# Design review of a helical minibinder against HPr

A histidine on a surface loop was the landmark of this site on the phosphocarrier protein HPr from Planctomycetota. Beside it lay a helix face rich in aliphatic side chains, bordered by strands carrying an arginine and a glutamate. All structures and outcomes described here were computed predictions, and none was measured in an experiment.

Target sequence: MAENSLTRVVTVNNSQGLHARPAHALVNLTSQYDCDIEIIRDGEAVDGKSILAILTLGAEQGIQLTLRATGRDADDALEALEEQFAKGFGENGDEAQEQESQTSG

Starting binder, 80 residues: SEEEEEEEEELLEEAEEELEELIREGGPRDFWRGIQRILQRFLRKLKRLSKRSGRSLEEIYDKLYRIVKRARRRLRERRR

In silico complex, binder last:
């Protein structure tokens, strides 16, 4: 029986890249799942549960990464990660109404 | 304190210098492991200092990230 190894391709949407804040949010998320998680850039795999390893990716906005998860929660972890990468881990550059102080009258 | 902030800045400068030296020398096949090793050593020192100084750990991580980003860019430029 094959290992339960799943992959997803995501893109870094953060305007400042995968710097400390989103990297910390990523680790907080991956640490909740019972599975091995790797992040791969240019064939180089790093531990998705280590903030220092994630920072060594040096991933700037627009860089594509491959997420690989193995284990019990692999599918759930990848789904959650894919969603967070799309949102920029709450720091994104989309129209997430970030601090436009829109006090509507 | 100002003395602890100065010590932290010196450590960050040392880390950047070591990373630049690794890039300049062309490094072994395990270049990225070399970067991680350097960062881990300096992170341990910076964490100890930040506990005493009250400096945010996130700020330290951001400075390390910036250094790594610069190192990866320089590596790509050498491959041209």
């Amino acid at each position: 029986m094959a290992e339960n190894s799943l992959t997803r391709v995501v893109t870094v949407n953060n305007s400042q890249g995968l710097h400390a804040r989103p990297a910390h949010a990523l680790v907080n998320l991956t640490s909740q799942y019972d599975c091995d998680i790797e992040i791969i850039r240019d064939g180089e795999a790093v531990d998705g549960k280590s903030i220092l390893a994630i920072l060594t990716l040096g991933a700037e906005q627009g860089i594509q990464l491959t997420l690989r998860a193995t284990g019990r929660d692999a599918d759930d972890a990848l789904e959650a990660l894919e969603e967070q990468f799309a949102k920029g881990f709450g720091e994104n550059g989309d129209e997430a109404q970030e601090q436009e102080s829109q006090t509507s009258g | 304190s100002e003395e602890e902030e100065e010590e932290e800045e010196e450590l960050l400068e040392e880390a950047e210098e070591e990373l630049e030296e690794l890039i300049r020398e062309g490094g072994p096949r395990d270049f990225w492991r070399g970067i991680q090793r350097i960062l881990q050593r300096f992170l341990r020192k910076l964490k100890r200092l930040s506990k005493r100084s009250g400096r945010s750990l996130e700020e330290i991580y951001d400075k390390l990230y910036r250094i790594v980003k610069r190192a990866r860019r320089r590596l790509r430029e050498r491959r041209r």

Each candidate was made from the working design, meaning the best design up to that point, and was compared with it. Substitutions were always in the binder.

## The histidine loop and the charged edge

The first candidate changed D to T at position 62, in the binder's third helix, where the aspartate had hydrogen-bonded to the target's H19 and the backbone of A20. The predicted effect was negative. Threonine only grazed those residues, probably because its hydroxyl could not reproduce the reach and geometry of a carboxylate. D62 was kept.

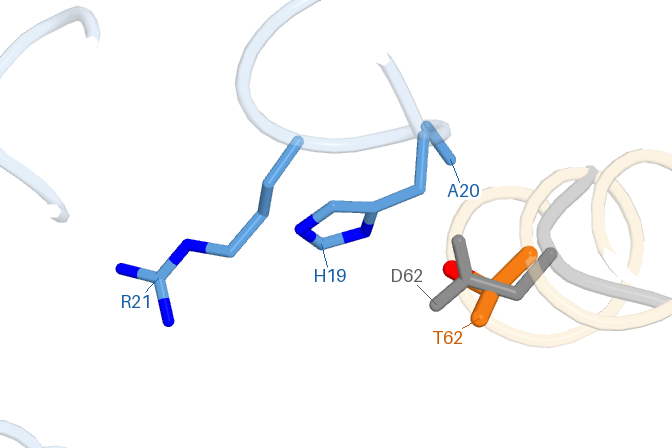
D to T at position 62, with the old side chain in gray, the new one in orange and target residues H19, A20 and R21 in blue. These views use one predicted model apiece and draw its polar contacts as dashes; some don't hold up in repeat predictions, and the text doesn't count them.

Farther along that helix came R to Q at position 72. The arginine had formed a salt bridge with target E44, hydrogen-bonded to the backbone of T56 and L57 and rested against L57, while lying near the like charge of R41. The prediction was essentially unchanged, and the substitution was not adopted. Glutamine kept the backbone bonds and added a hydrogen bond to R41, while binder W32 gained contact with target T56 and L57. These gains and the relief of charge repulsion may have offset the lost salt bridge.

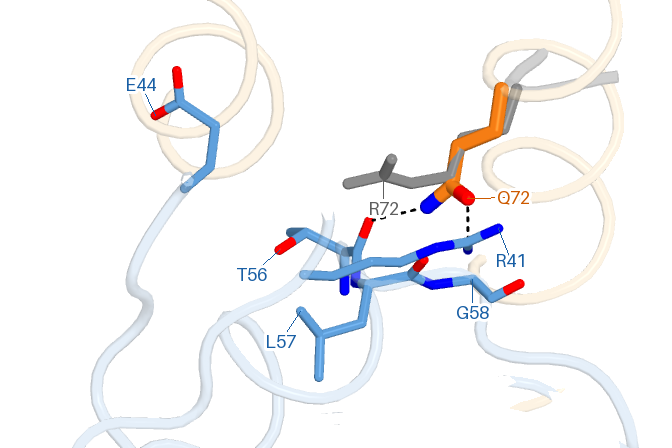
R to Q at position 72, beside target R41, E44, T56 and L57.

The substitution of D to K at position 62 reversed the charge of the residue that bonded to target H19 and the A20 backbone. This candidate came out far behind in the prediction. It had no reliable placement on the target, so new contacts could not be read. Lysine cannot accept hydrogen bonds when charged, and it plausibly suited neither the start of the target helix at A20 nor the neighboring R21.

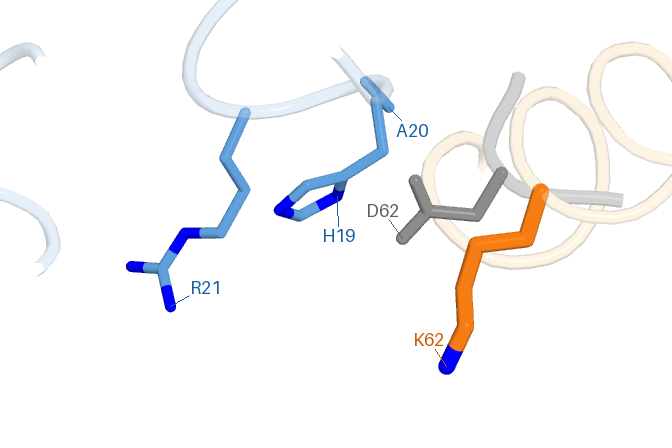
D to K at position 62, beside target H19, A20 and R21.

## The pocket beside H19 and its surroundings

Another candidate changed Y to S at position 65, also in the third helix. The tyrosine had lain against target L18, H19, L55 and G58 and hydrogen-bonded to the backbone of Q16 and A59. By the model, the candidate was much less likely to bind, and its position on the target was uncertain. Serine retained a hydroxyl but was presumably too short to fill this pocket or reach the backbone around it.

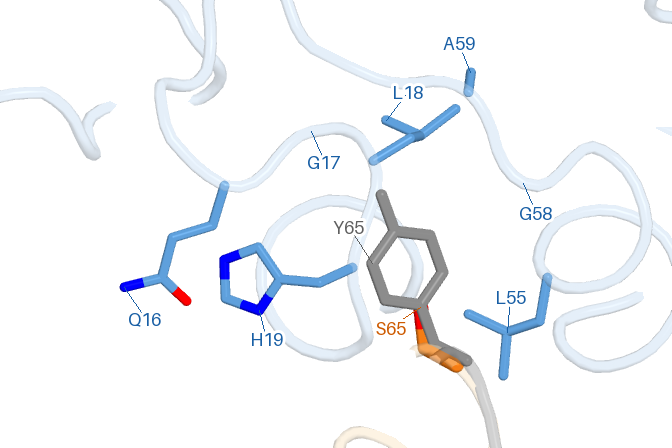
Y to S at position 65, among target Q16, L18, H19, L55, G58 and A59.

L to I at position 43 was paired with R to L at position 72. L43, in the binder's second helix, had touched target L52, and R72 had bonded to target E44 and the backbone of T56 and L57. The pair was predicted to destabilize the complex. I43 still met L52, but L72 only brushed T56, L57 and G58. Binder W32 gained contact with T56 and L57, while binder Y61 lost target A20. Losing the backbone bonds that glutamine had preserved was a plausible cause, although neither substitution was tested alone.

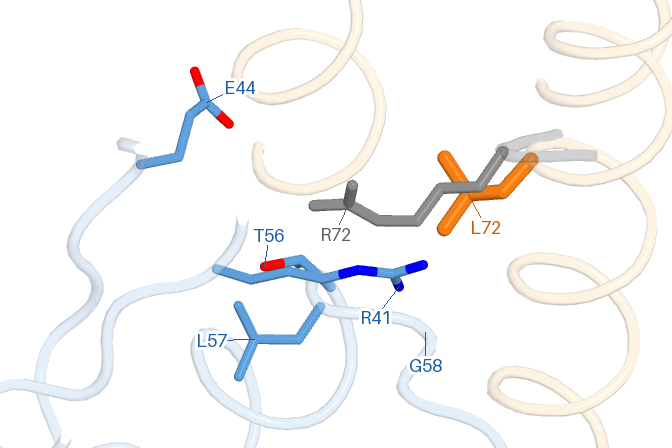
R to L at position 72, near target R41, E44, T56, L57 and G58.

The next candidate combined E to F at position 58 with Y to T at position 65. E58, in the third helix, had leaned on target R21 and formed a salt bridge with it, while Y65 had filled the pocket beside H19. The predicted effect was strongly negative, and no dependable arrangement of the complex emerged. Given the serine result, removing the tyrosine may have been enough, but the cost of the lost salt bridge could not be separated.

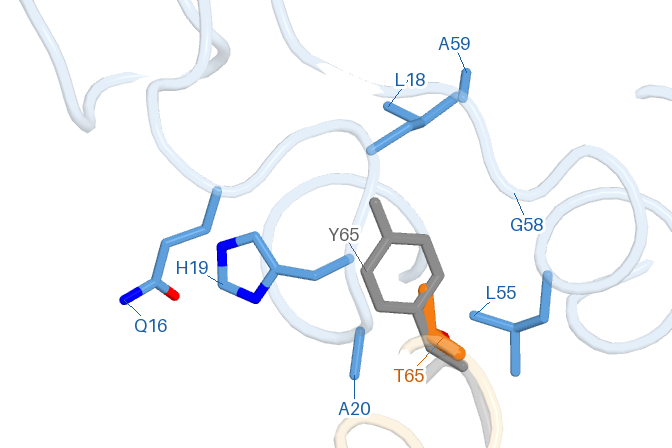
Y to T at position 65, with target Q16, L18, H19, A20, L55 and A59.

L to M at position 39 came together with Y to I at position 65. The leucine had rested on target L52, and the tyrosine had spanned the pocket between L18 and L55. This design fell far behind in the prediction, with no trustworthy structure to inspect. A short, branched isoleucine was probably a poor replacement for the ring and its hydroxyl. The contribution of methionine remained unknown.

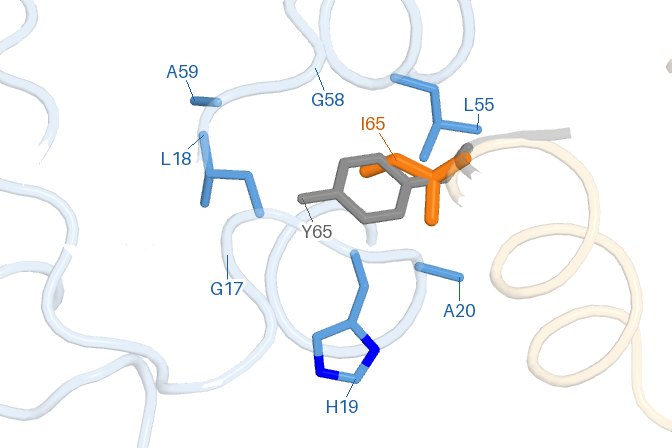
Y to I at position 65, with target L18, H19, L55, G58 and A59.

Q to W at position 40 was joined with R to D at position 72. Q40, in the second helix, had contacted target L52, and R72 had linked target E44 with the backbone of T56 and L57. The model made binding much less likely and could not place the binder with confidence. Aspartate might have been repelled by E44 and too short for the backbone bonds, or tryptophan might have crowded L52.

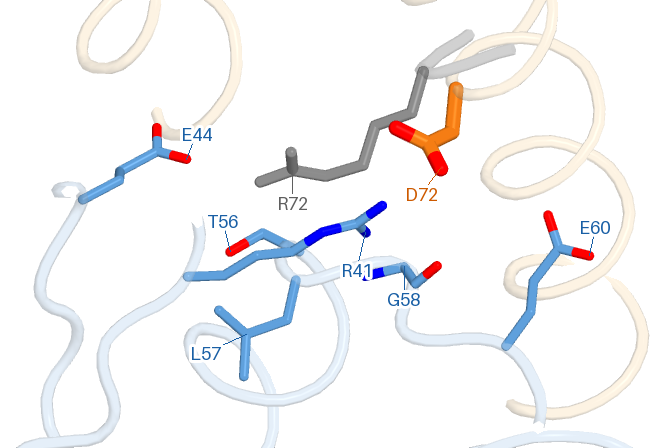
R to D at position 72, overlaid on the earlier design's pose, with target R41, E44, T56, L57 and E60.

A single substitution, Y to L at position 65, replaced the ring that lay against target L18, H19, L55 and G58. The candidate came out behind in the prediction, so the starting sequence remained the working design. Leucine held on to H19 and L55 but made no backbone hydrogen bonds. Binder D62 also lost its bond to H19, and binder K69 its contact with target E60. Partial hydrophobic filling of the pocket may explain why leucine cost less than serine.

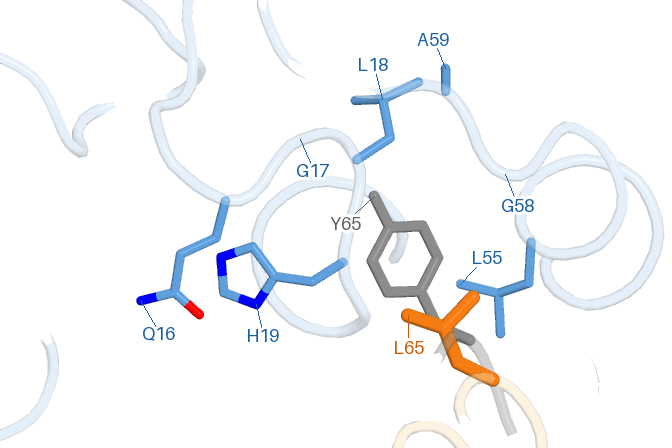
Y to L at position 65, among target Q16, L18, H19, L55, G58 and A59.

## The strands carrying R41 and E44

In the binder's second helix, W to F at position 32 replaced an indole that had lain against target E44 and hydrogen-bonded to it. The predicted effect was positive, and this candidate became the working design. Phenylalanine contacted target R41, E44, V46 and L57, although binder R72 lost its salt bridge to E44 and its bond to the T56 backbone. The smaller ring may have fitted between the strands and L57 well enough to outweigh the lost polar interactions.

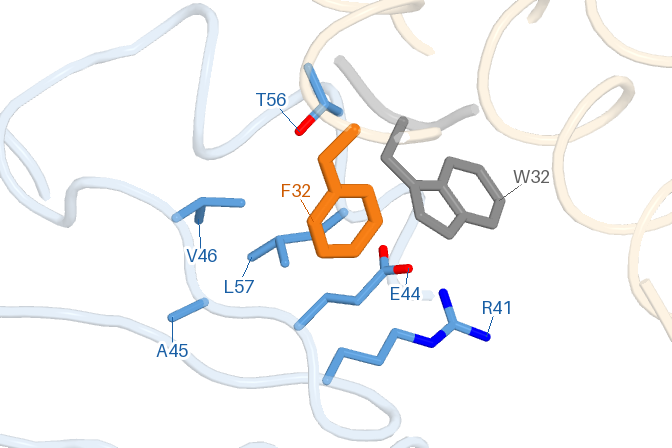
W to F at position 32, beside target R41, E44, V46 and L57.

## The loops and helix around H19

With F32 in place, Y to R at position 65 exchanged the tyrosine that bonded to the backbone of target Q16 and A59. The substitution was predicted to destabilize the complex severely. Arginine still touched L18, H19 and L55 and bonded to A59, but the Q16 bond and G58 contact disappeared, and binder F32 lost target L57. These changes hardly explained the size of the drop. Burying a charge among leucines was a likely further cost.

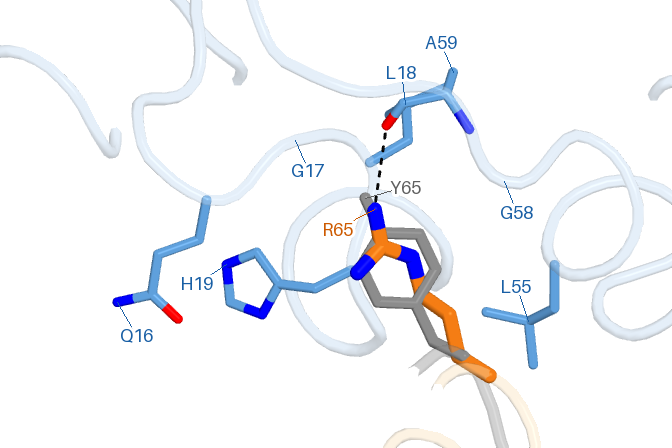
Y to R at position 65, with target Q16, L18, H19, L55, G58 and A59.

G to L at position 54 was combined with Y to M at position 65. The glycine sat in a binder loop and had no consistent contact with the target, whereas the tyrosine occupied the pocket beside H19. The pair came out far behind in the prediction, and its binding geometry was unresolved. Methionine lacked the ring and hydroxyl, and replacing glycine could have strained the loop, so either might have been responsible.

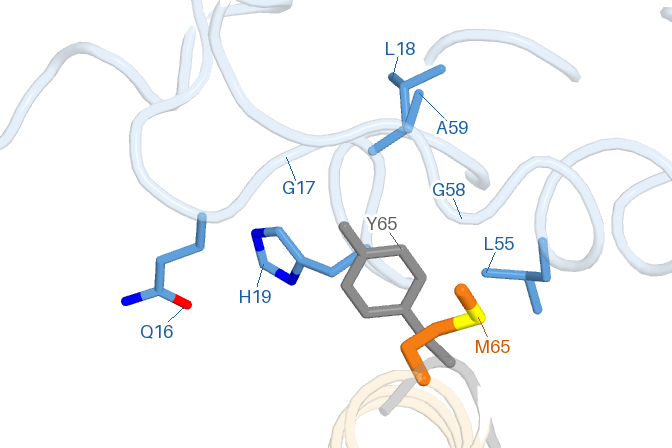
Y to M at position 65, among target Q16, L18, H19, L55, G58 and A59.

Y to K at position 65 put a flexible, charged chain where the ring had met target L18, H19, L55 and G58. Binding was far less likely, by the model. No reliable contacts were available, but the result agreed with the inference from arginine that this pocket disfavored positive charge.

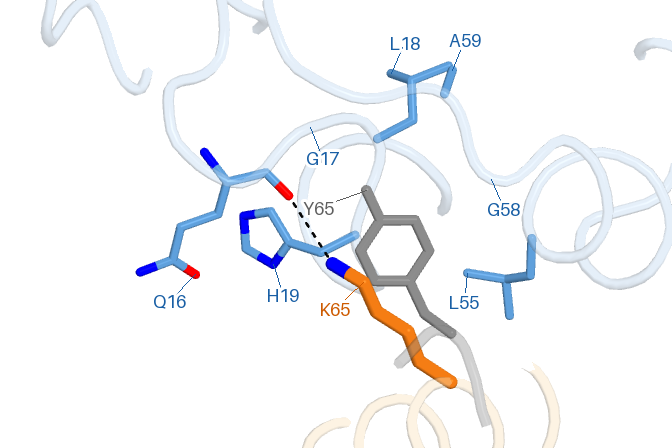
Y to K at position 65, beside target Q16, L18, H19, L55, G58 and A59.

A related candidate carried E to K at position 58 along with Y to K at position 65. In the working design, E58 only skimmed target A20 and R21, while Y65 retained its pocket contacts. The predicted effect was strongly negative, and the binder found no well-defined position. K58 might have been repelled by R21, but K65 had already caused a large loss alone, so little could be concluded about position 58.

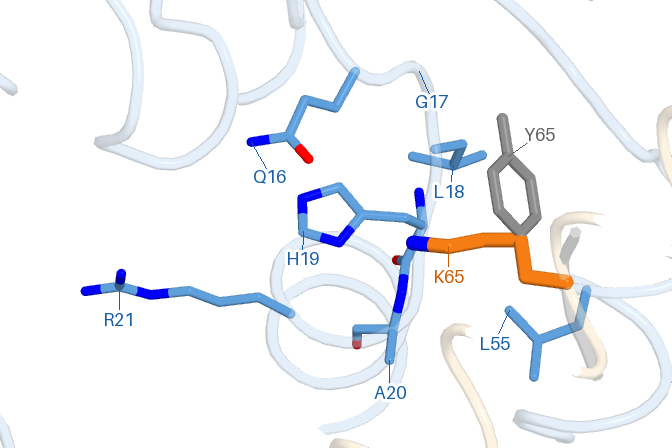
Y to K at position 65, overlaid on the earlier design's pose, with target Q16, L18, H19, A20, R21 and L55.

D to S at position 62 shortened the side chain that hydrogen-bonded to target H19 and the A20 backbone. This was predicted to destabilize the complex. Serine made only faint contact with A20. As with threonine, a small neutral hydroxyl seemed unable to stand in for the carboxylate.

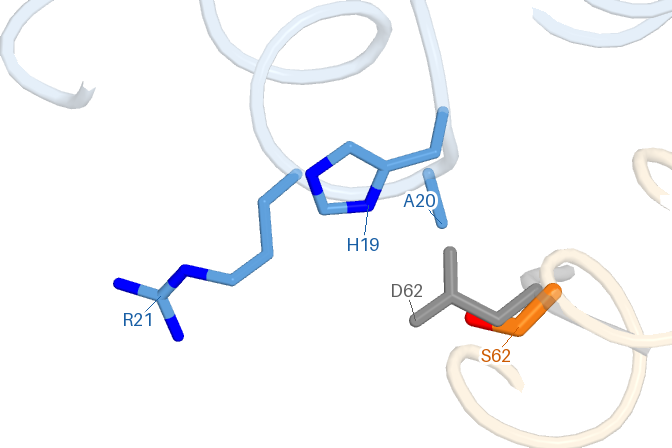
D to S at position 62, near target H19, A20 and R21.

Y to W at position 65 enlarged the aromatic residue that filled the pocket and bonded to the backbone of target Q16 and A59. The candidate finished behind in the prediction, and Y65 stayed. Tryptophan touched L18 and H19 but lost L55, G58 and the backbone bonds, while binder Y61 lost target A20. Like leucine, it appeared to supply some useful hydrophobic bulk without tyrosine's shape or polar tip.

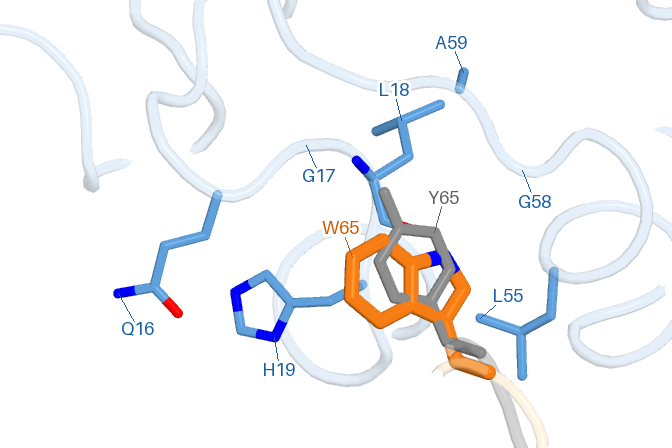
Y to W at position 65, among target Q16, L18, H19, L55, G58 and A59.

## The helix face from L52 to T56

Q to M at position 36 was paired with V to I at position 68. Q36, in the second helix, had lain against target A53 and T56, and V68, in the third, had touched T56. The candidate came out far ahead in the prediction and became the working design. M36 kept the old contacts and reached target L52, while I68 added L55. Binder R72 regained its bond to the T56 backbone, although binder F32 lost V46 and L57, and binder L43 lost L52. Fuller nonpolar coverage of the helix face was the likely reason, but the gain could not be assigned to either substitution alone.

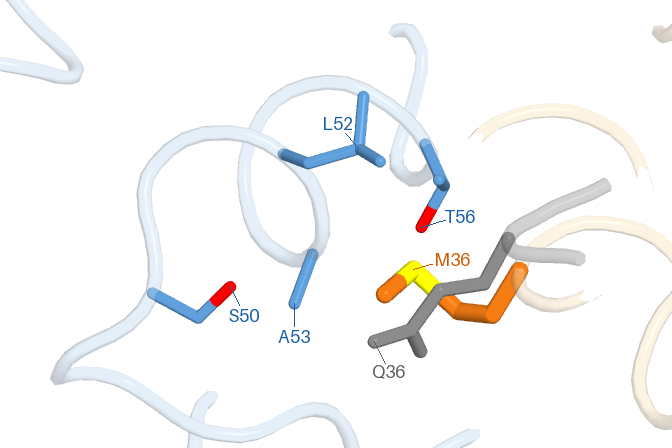
Q to M at position 36, beside target S50, L52, A53 and T56.

## The whole interface

The best design carried W to F at position 32, Q to M at position 36 and V to I at position 68. By the model it was much more likely to bind than the starting design, and its interface was predicted with confidence.

Final binder sequence: SEEEEEEEEELLEEAEEELEELIREGGPRDFFRGIMRILQRFLRKLKRLSKRSGRSLEEIYDKLYRIIKRARRRLRERRR

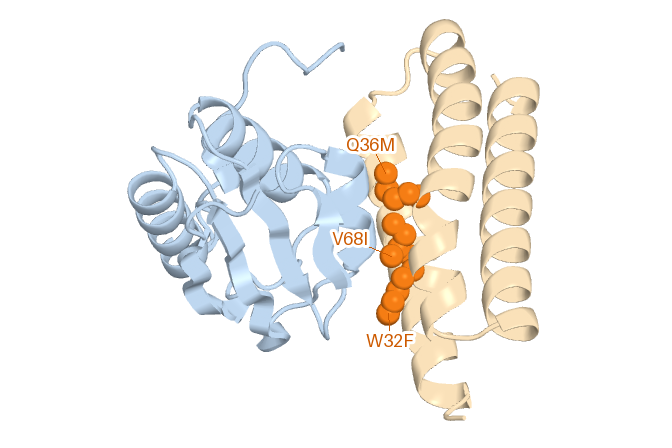
The final complex, with the target in pale blue, the binder in pale orange and the side chains that differ from the start as orange spheres.

Around the target's H19, the predictions favored tyrosine at binder position 65 and aspartate at 62. Y65 filled the pocket and, in the final complex, bonded to the backbone of target Q16, L18 and A59. Leucine and tryptophan were poorer there, and serine, lysine and arginine far poorer. D62 bonded to H19 and the A20 backbone, where small hydroxyl side chains were disfavored and lysine much more so.

Over the target's helix face, the predictions favored hydrophobic coverage by the M36 and I68 pair, alongside binder I35, L39, Q40 and Y61. At the strand edge they preferred phenylalanine to tryptophan at position 32, although F32 ultimately retained contact only with target E44. Position 72 accepted arginine or glutamine, each able to bond to the backbone of target T56 and L57. Leucine and aspartate there appeared only in paired substitutions that fell behind, which made them choices to treat with caution. The things the predictions most clearly disfavored were emptying the tyrosine's pocket and placing a positive charge at position 62 or 65.